# A nanobody against a Corynebacterium YbjN domain-containing protein

How does a binder grip a surface built largely from glutamines, small side chains and backbone? That is the problem posed by this site on a YbjN domain-containing protein from Corynebacterium, where a helix lies beside a group of strands. Polar groups need well-aligned partners, while nonpolar patches need a close fit.

All structures and outcomes here are computed, with effects scored on predicted interfaces and none confirmed by experiment.

Target sequence: MATETPETTETFTPLSFERATKAFDELGWQYDANEKTQTLQTGFSGIGMQVKFLAPNVIVATTVAVDAVKADRFEKLMAWARDYNLNNAYPSVSAFQDKENDLAALGVAYTMPGYWDYTEEQFRAHLTSAIDGVVNTCLAFLETFAPDVHQQVTQAQQQA

Starting nanobody: QVQLQESGGGLVQAGGSLRLSCAASGSTSGINIYGWYRQAPGKQRELVAVISGGRTNYADSVKGRFTISRDNAKNTVYLQMDSLRPEDTAVYYCNALDTYGGLTSYWGQGTQVTVSS

Structure prediction before any mutation:
Amino acid sequence: MATETPETTETFTPLSFERATKAFDELGWQYDANEKTQTLQTGFSGIGMQVKFLAPNVIVATTVAVDAVKADRFEKLMAWARDYNLNNAYPSVSAFQDKENDLAALGVAYTMPGYWDYTEEQFRAHLTSAIDGVVNTCLAFLETFAPDVHQQVTQAQQQA
Amino acid sequence: QVQLQESGGGLVQAGGSLRLSCAASGSTSGINIYGWYRQAPGKQRELVAVISGGRTNYADSVKGRFTISRDNAKNTVYLQMDSLRPEDTAVYYCNALDTYGGLTSYWGQGTQVTVSS
Repeated sequence: MATETPETTETFTPLSFERATKAFDELGWQYDANEKTQTLQTGFSGIGMQVKFLAPNVIVATTVAVDAVKADRFEKLMAWARDYNLNNAYPSVSAFQDKENDLAALGVAYTMPGYWDYTEEQFRAHLTSAIDGVVNTCLAFLETFAPDVHQQVTQAQQQA
Repeated sequence: QVQLQESGGGLVQAGGSLRLSCAASGSTSGINIYGWYRQAPGKQRELVAVISGGRTNYADSVKGRFTISRDNAKNTVYLQMDSLRPEDTAVYYCNALDTYGGLTSYWGQGTQVTVSS
């Protein structure tokens, strides 16, 4: 006796930190959670990142700070970031300068707006797309600014 | 913070062997990827070998001659260099990537390898 389809019982709920941890658990993804800061720390394809709940939004973000990108390359990084944002719908990128440590770094972020509710399928699909976008953006940055680190990361993911 | 200390460099005749070690200390739990790089005078630093989990990869110039390995109990990464050639002469650097929560690169101070003809 067939009884039902999932689409007739779809539930829309607000975003929360607990939805992010539950999605990670169900997908079998490893993470460390900090309940006080509402932040998951995790990594995909050799790219570390955070998933943070900053009410009402869920933010997927990372910072890439490698020695090969020195502070004297900051203007090139700003130009790259501007062009990236103009040509790509997501994620957003920002150039940072840390003059004290002579570094330029890239911030990469995608915000899932939480001013409306999501089904579980919508949330999971959106979260996966955000993670993929952050990974691909970080790899594109490394290819341009630290090609040796790009090689190190990509070769670590391959069988020899 | 992570500190990397290389050792095992030195002078060797062509055809000889050396084993480099890289001991990692500090907050090492997020390190997933180790690499060995080398830099000859006047050249760019190049990636020689990488290890992540059970996976390894090598630059074409060293395949079959060099072997990267890891001892997790000792937090140490090795580079076994066999059939050494004068063109292998360089400062060898250990690198570690902390890939958890972000991407942060750590470098050792380097160890000199000199291969005489």

Numbering runs sequentially along each chain and follows no antibody scheme. Every substitution is in the binder, and each trial is made on, and compared with, the running best. Initially, the binder's CDR1, CDR2 and framework face the target helix, while CDR3 reaches across to the strands.

## CDR1 and the target helix

Trial 1 combines p.Ile33Asn and p.Gly35Lys in CDR1, and the predicted effect is strongly negative. Ile33 packs against target Gln152, Val153 and Ala156, while Gly35 only grazes Gln152. The variant has no reliable pose. Lost nonpolar packing or crowding by lysine could be responsible, but the pair cannot separate them.

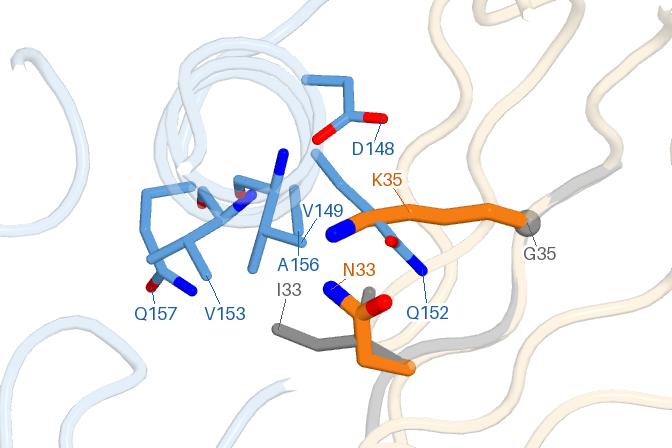
p.Ile33Asn and p.Gly35Lys are overlaid on the earlier pose near target Gln152, Val153 and Ala156, with old side chains gray, new ones orange and target residues blue. Throughout, dashed lines are the polar contacts of just the one model drawn; a bond that most other predictions lack is treated as absent in the text.

Trial 2 makes p.Gly35Tyr alone and is far inferior by the score. The light contact with target Gln152 gives way to an uncertain placement of the whole binder. A glycine that hardly touches the target may still leave no room for a ring.

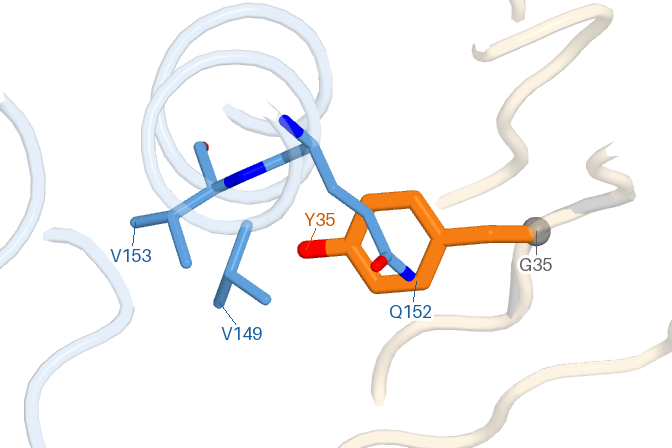
p.Gly35Tyr is overlaid on the earlier pose beside target Val149, Gln152 and Val153.

## The CDR loops across helix and strands

In trial 3, p.Arg55Tyr in CDR2 accompanies p.Gly102Tyr in CDR3, and predicted binding is sharply reduced. Arg55 hydrogen-bonds to the backbone of target Ala156 and lies against Gln157 and Gln159, while Gly102 shares a backbone hydrogen bond with target Gly48. No dependable pose emerges, and either tyrosine could be the cause.

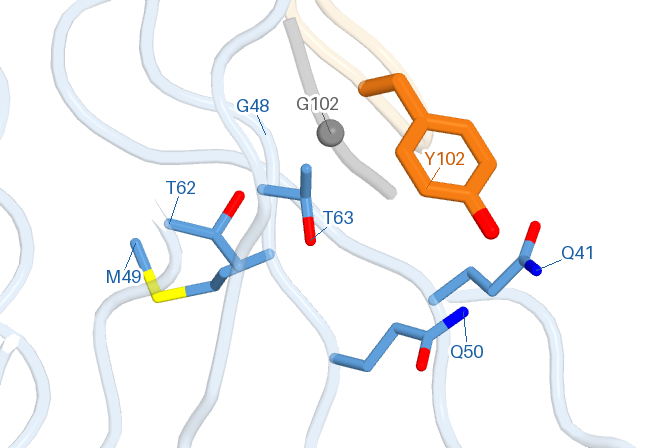
p.Gly102Tyr is overlaid on the earlier pose among target Gly48, Met49, Thr62 and Thr63.

Trial 4 makes p.Gly102Ala, with a large negative predicted effect. Only a methyl group is added where the binder's backbone meets target Gly48, yet the complex cannot be placed with confidence. In this version of the loop, the local geometry appears sensitive.

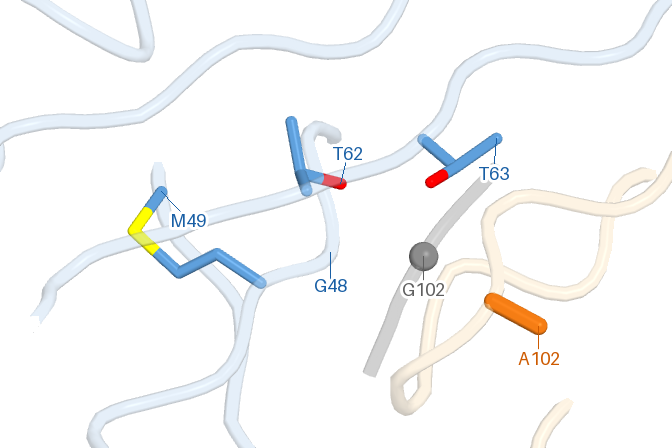
p.Gly102Ala is overlaid on the earlier pose near target Gly48, Met49, Thr62 and Thr63.

With p.Gly35Glu, trial 5 is far inferior by the score. An acid now replaces the CDR1 glycine beside target Gln152, and the pose is again unresolved. Since an aromatic ring fares similarly, bulk is a likelier explanation than charge.

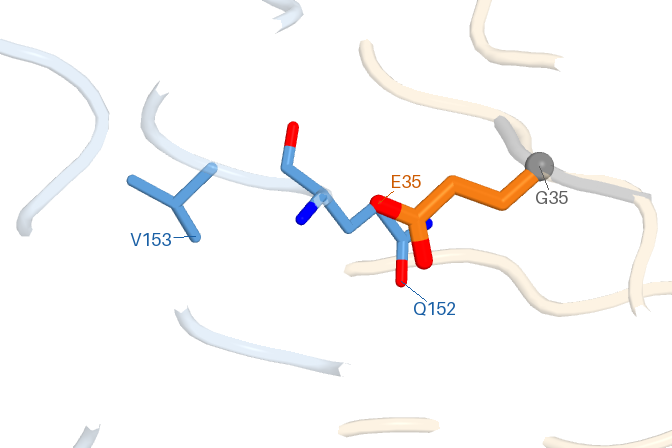
p.Gly35Glu is overlaid on the earlier pose next to target Gln152 and Val153.

Trial 6 pairs p.Val50Ile and p.Asn57Asp in CDR2, and predicted binding is greatly reduced. Val50 rests on target Gln152 and Ala156, and Asn57 hydrogen-bonds to the backbone of target Gln155 and Gln158. The variant finds no convincing pose. Isoleucine adds bulk, while aspartate cannot donate side-chain hydrogen bonds to carbonyls at a helix end, so either might contribute.

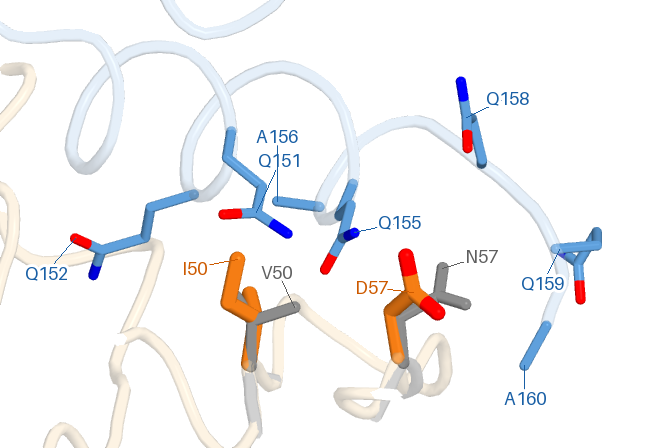
p.Val50Ile and p.Asn57Asp are overlaid on the earlier pose near target Gln152, Gln155, Ala156 and Gln158.

For trial 7, p.Ile33Leu in CDR1 joins p.Thr99Tyr in CDR3, and the predicted effect is strongly negative. Leucine reshapes the side chain that meets the target helix. Tyrosine replaces a threonine that packs against target Gly46 and shares a backbone hydrogen bond with Gly48. No reliable pose results, and neither change can be singled out.

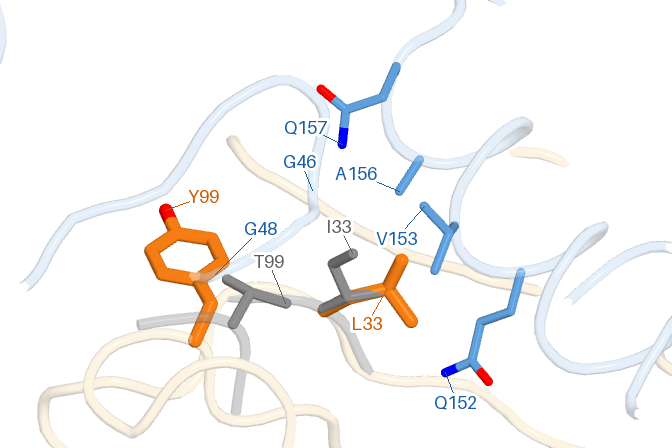
p.Thr99Tyr and p.Ile33Leu are overlaid on the earlier pose with target Gly46, Gly48, Gln152, Val153 and Ala156.

## The CDR3 strand pairing and the edge of CDR2

Trial 8 introduces p.Leu103Thr in CDR3 and is superior by the score. Leu103 pairs its backbone with target Thr63 and Ala65 and packs against Val64 and Leu142. Threonine keeps the pairing and the Val64 contact, gives up Leu142, and adds a hydrogen bond to the backbone of target Gly48. Elsewhere, binder Gly102 loses its bond to Gly48, and binder Asn57 leaves target Ala160. A small hydroxyl-bearing side chain plausibly suits this exposed backbone better than leucine does. Thr103 is carried forward.

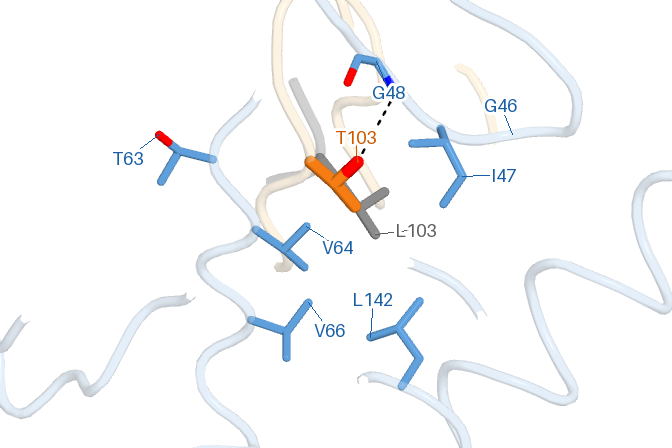
p.Leu103Thr is shown with target Gly48, Thr63, Val64 and Leu142.

In trial 9, p.Gly101Asn greatly reduces predicted binding. Gly101 in CDR3 shares a backbone hydrogen bond with target Thr42, whereas the asparagine variant has no trustworthy pose. The loop may depend on glycine's compactness or backbone freedom here.

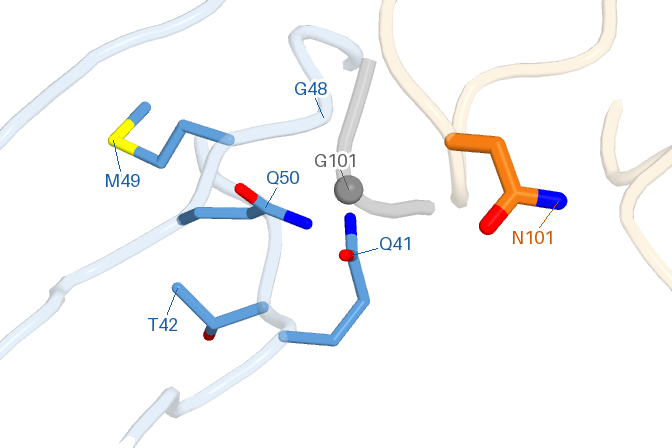
p.Gly101Asn is shown near target Gln41, Thr42 and Gln50.

Trial 10 places p.Thr56Trp in CDR2, and the predicted effect is negative. Thr56 makes a backbone hydrogen bond with Ala160, the target's terminal residue, but tryptophan holds no consistent contact. The larger ring apparently finds nothing to replace that bond.

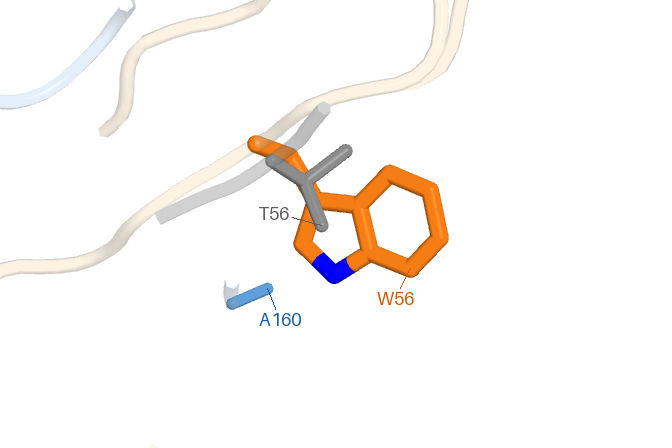
p.Thr56Trp is shown with target Ala160.

With p.Gly102Ser in trial 11, predicted binding is improved. Glycine and serine both only brush target Gly48, Met49, Thr62 and Thr63, so the contacts do not explain the gain. Alanine here was tested alongside Leu103, when Gly102 still bonded to target Gly48. The contrast could therefore reflect the changed neighbor, serine's hydroxyl, or both. Ser102 joins the running best.

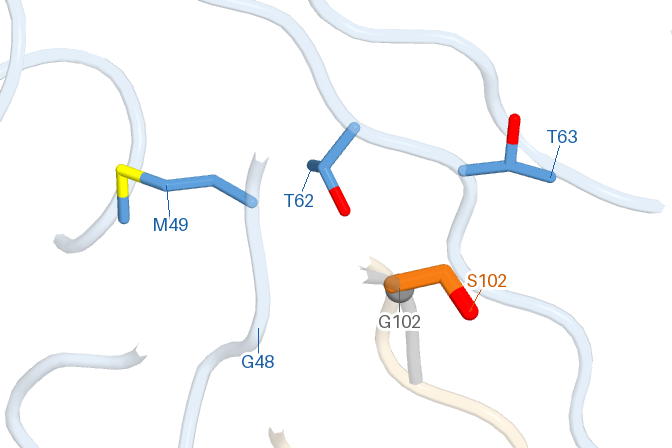
p.Gly102Ser is shown among target Gly48, Met49, Thr62 and Thr63.

Trial 12, p.Thr99Arg, is far inferior by the score. Thr99 rests against target Gly46, and with arginine the pose becomes uncertain. Together with the earlier pair containing Tyr99, this suggests that a large side chain fits poorly against the target loop.

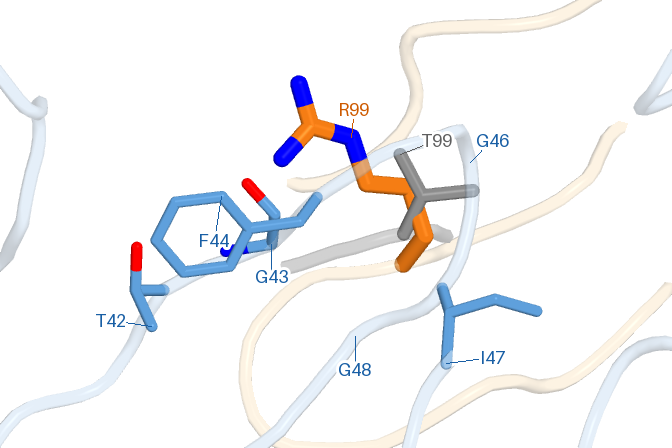
p.Thr99Arg is shown near target Phe44, Gly46 and Gly48.

Trial 13 makes p.Gly101Ala, and predicted binding is reduced. Alanine keeps the backbone bond to target Thr42 and adds packing against Gln41, but binder Tyr100 loses its packing on target Tyr31. Even a methyl group may shift the loop enough to outweigh a new contact.

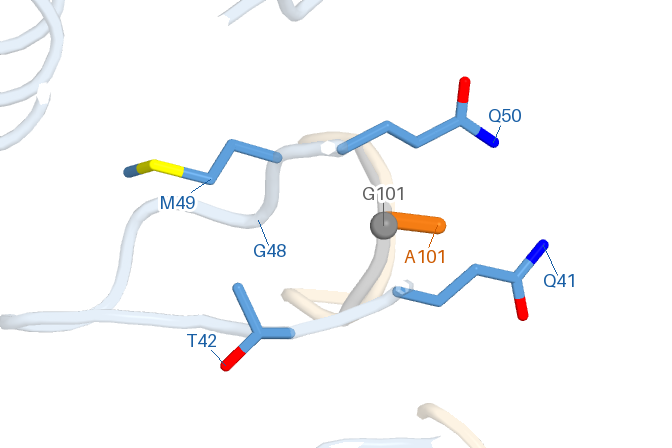
p.Gly101Ala is shown with target Gln41, Thr42 and Gln50.

## The helix face and its neighboring loop

Trial 14 brings p.Gly35Arg to CDR1, with a strongly negative predicted effect. Arginine replaces the glycine that skims target Gln152, and no credible pose remains. Basic, acidic and aromatic replacements all behave alike, which points to limited space.

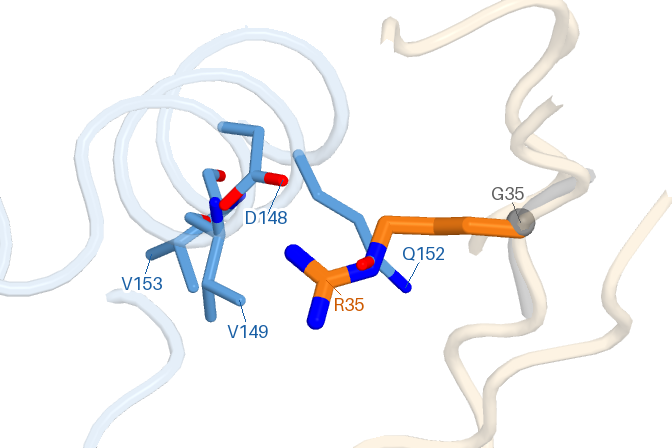
p.Gly35Arg is overlaid on the earlier pose near target Asp148, Val149, Gln152 and Val153.

In trial 15, p.Ser105Phe makes the design far inferior by the score. Ser105 in CDR3 now shares a backbone hydrogen bond with target Ala65 and packs against Val66. Phenylalanine leaves the binder without a dependable pose, perhaps because its ring disrupts that close approach.

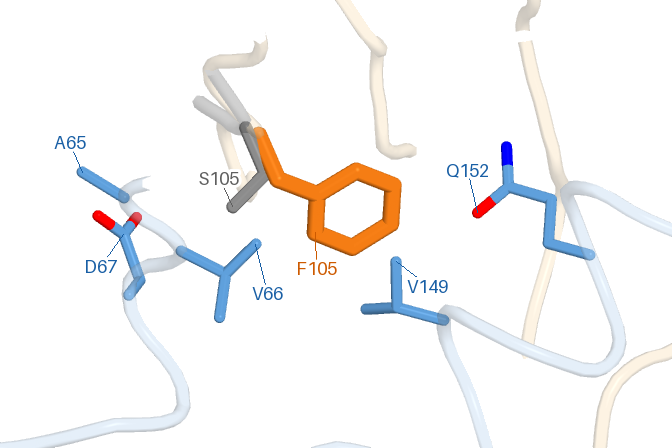
p.Ser105Phe is shown near target Ala65, Val66 and Val149.

## The CDR3 tip and flank

Trial 16 combines p.Tyr100Arg and p.Ser105Ala, and the predicted effect is positive. Tyr100 hydrogen-bonds to the backbone of target Tyr31, Asp32 and Gln41, packing against these and Thr42. Arginine trades that spread for packing and a salt bridge with Asp32. Ala105 preserves serine's contacts with target Ala65 and Val66, while binder Trp107 loses its packing on target Asp67. The charge pair is an attractive explanation, but alanine may also suit the nonpolar Val66, and neither change is tested alone. Both are carried forward.

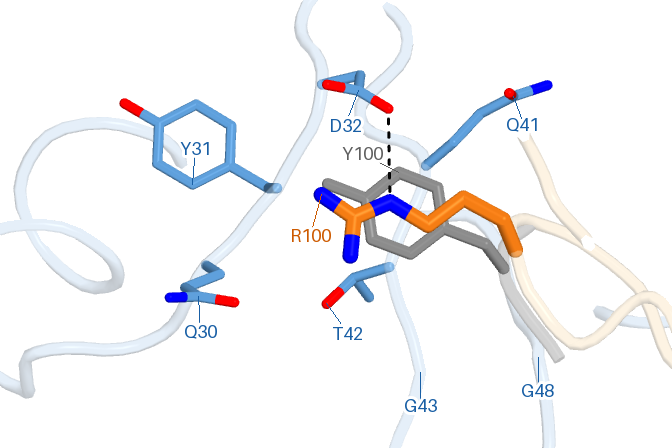
p.Tyr100Arg is shown with target Tyr31, Asp32, Gln41 and Thr42.

Trial 17 combines p.Gly101Leu and p.Ala105Val, and predicted binding is sharply reduced. Leu101 packs against target Gln41 but loses the backbone bond to Thr42. Val105 exchanges the contacts with target Ala65 and Val66 for packing on Val149, which binder Leu97 no longer contacts. Binder Asn57 gains a hydrogen bond to target Gln158. The added bulk seems to pull CDR3 off its backbone partners, though each substitution's share is unknown.

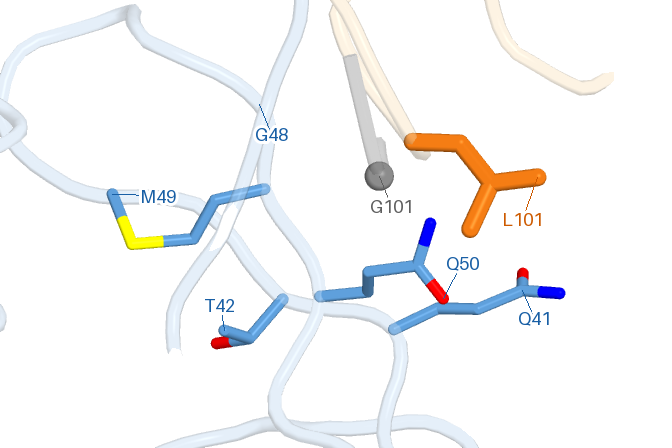
p.Gly101Leu is shown near target Gln41, Thr42 and Gln50.

With p.Gly101Arg, trial 18 is far inferior by the score. Arginine packs against target Gln41 and Gln50 and hydrogen-bonds with Thr62 through a backbone group, but the Thr42 bond disappears. Binder Arg45 also loses its salt bridge to target Asp67, and binder Arg55 and Thr103 lose their bonds to the backbone of target Ala156 and Gly48, respectively. Such scattered losses suggest that the whole binder shifts.

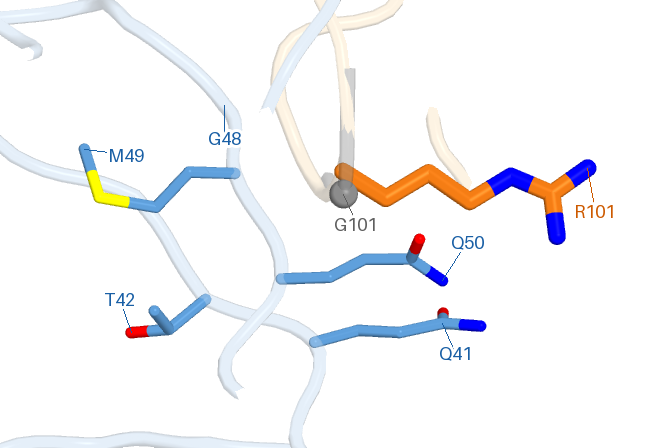
p.Gly101Arg is shown with target Gln41, Thr42 and Gln50.

## What this target wants from a binder

The overall best design comes from trial 16 and carries p.Tyr100Arg, p.Gly102Ser, p.Leu103Thr and p.Ser105Ala. It is far superior to the start by the score, and its interface is predicted with confidence.

Final nanobody: QVQLQESGGGLVQAGGSLRLSCAASGSTSGINIYGWYRQAPGKQRELVAVISGGRTNYADSVKGRFTISRDNAKNTVYLQMDSLRPEDTAVYYCNALDTRGSTTAYWGQGTQVTVSS

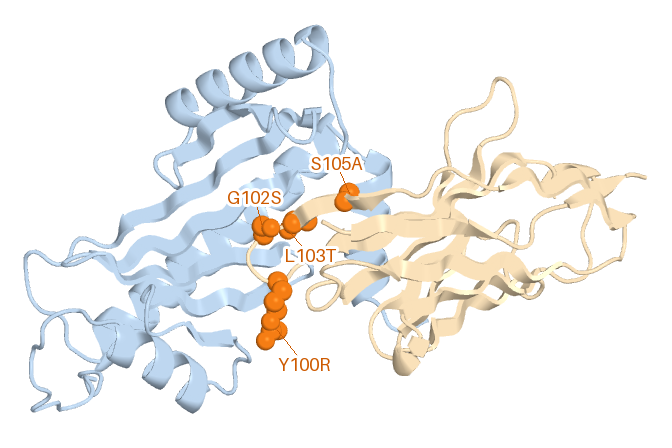
The whole final complex is shown with the target pale blue, the binder pale orange and side chains that differ from the start as orange spheres.

The predictions favor a CDR3 that meets the target backbone with small residues. Binder Gly101 pairs with target Thr42, Thr103 with target Thr63 and Ala65, and Ala105 with target Ala65. They also favor a hydroxyl at binder position 103 for target Gly48, serine at 102 alongside it, and threonine at 99. Arg100 facing target Asp32 is favored together with Ala105.

On the target helix, the modelled interface rests on nonpolar packing by binder Ile33, Leu47, Val50 and Leu97 around target Gln152, which hydrogen-bonds to binder Tyr37 and Asn95. Binder Arg55 and Asn57 bond to backbone at the helix end, and binder Arg45 forms salt bridges with target Asp67 and Asp148. None of these binder residues was varied alone, so their individual importance is inferred from contacts.

The predictions disfavor large side chains at binder positions 35, 56, 99 and 105, and every replacement tried for Gly101. They favor preserving the close backbone fit over adding side-chain contacts at its expense.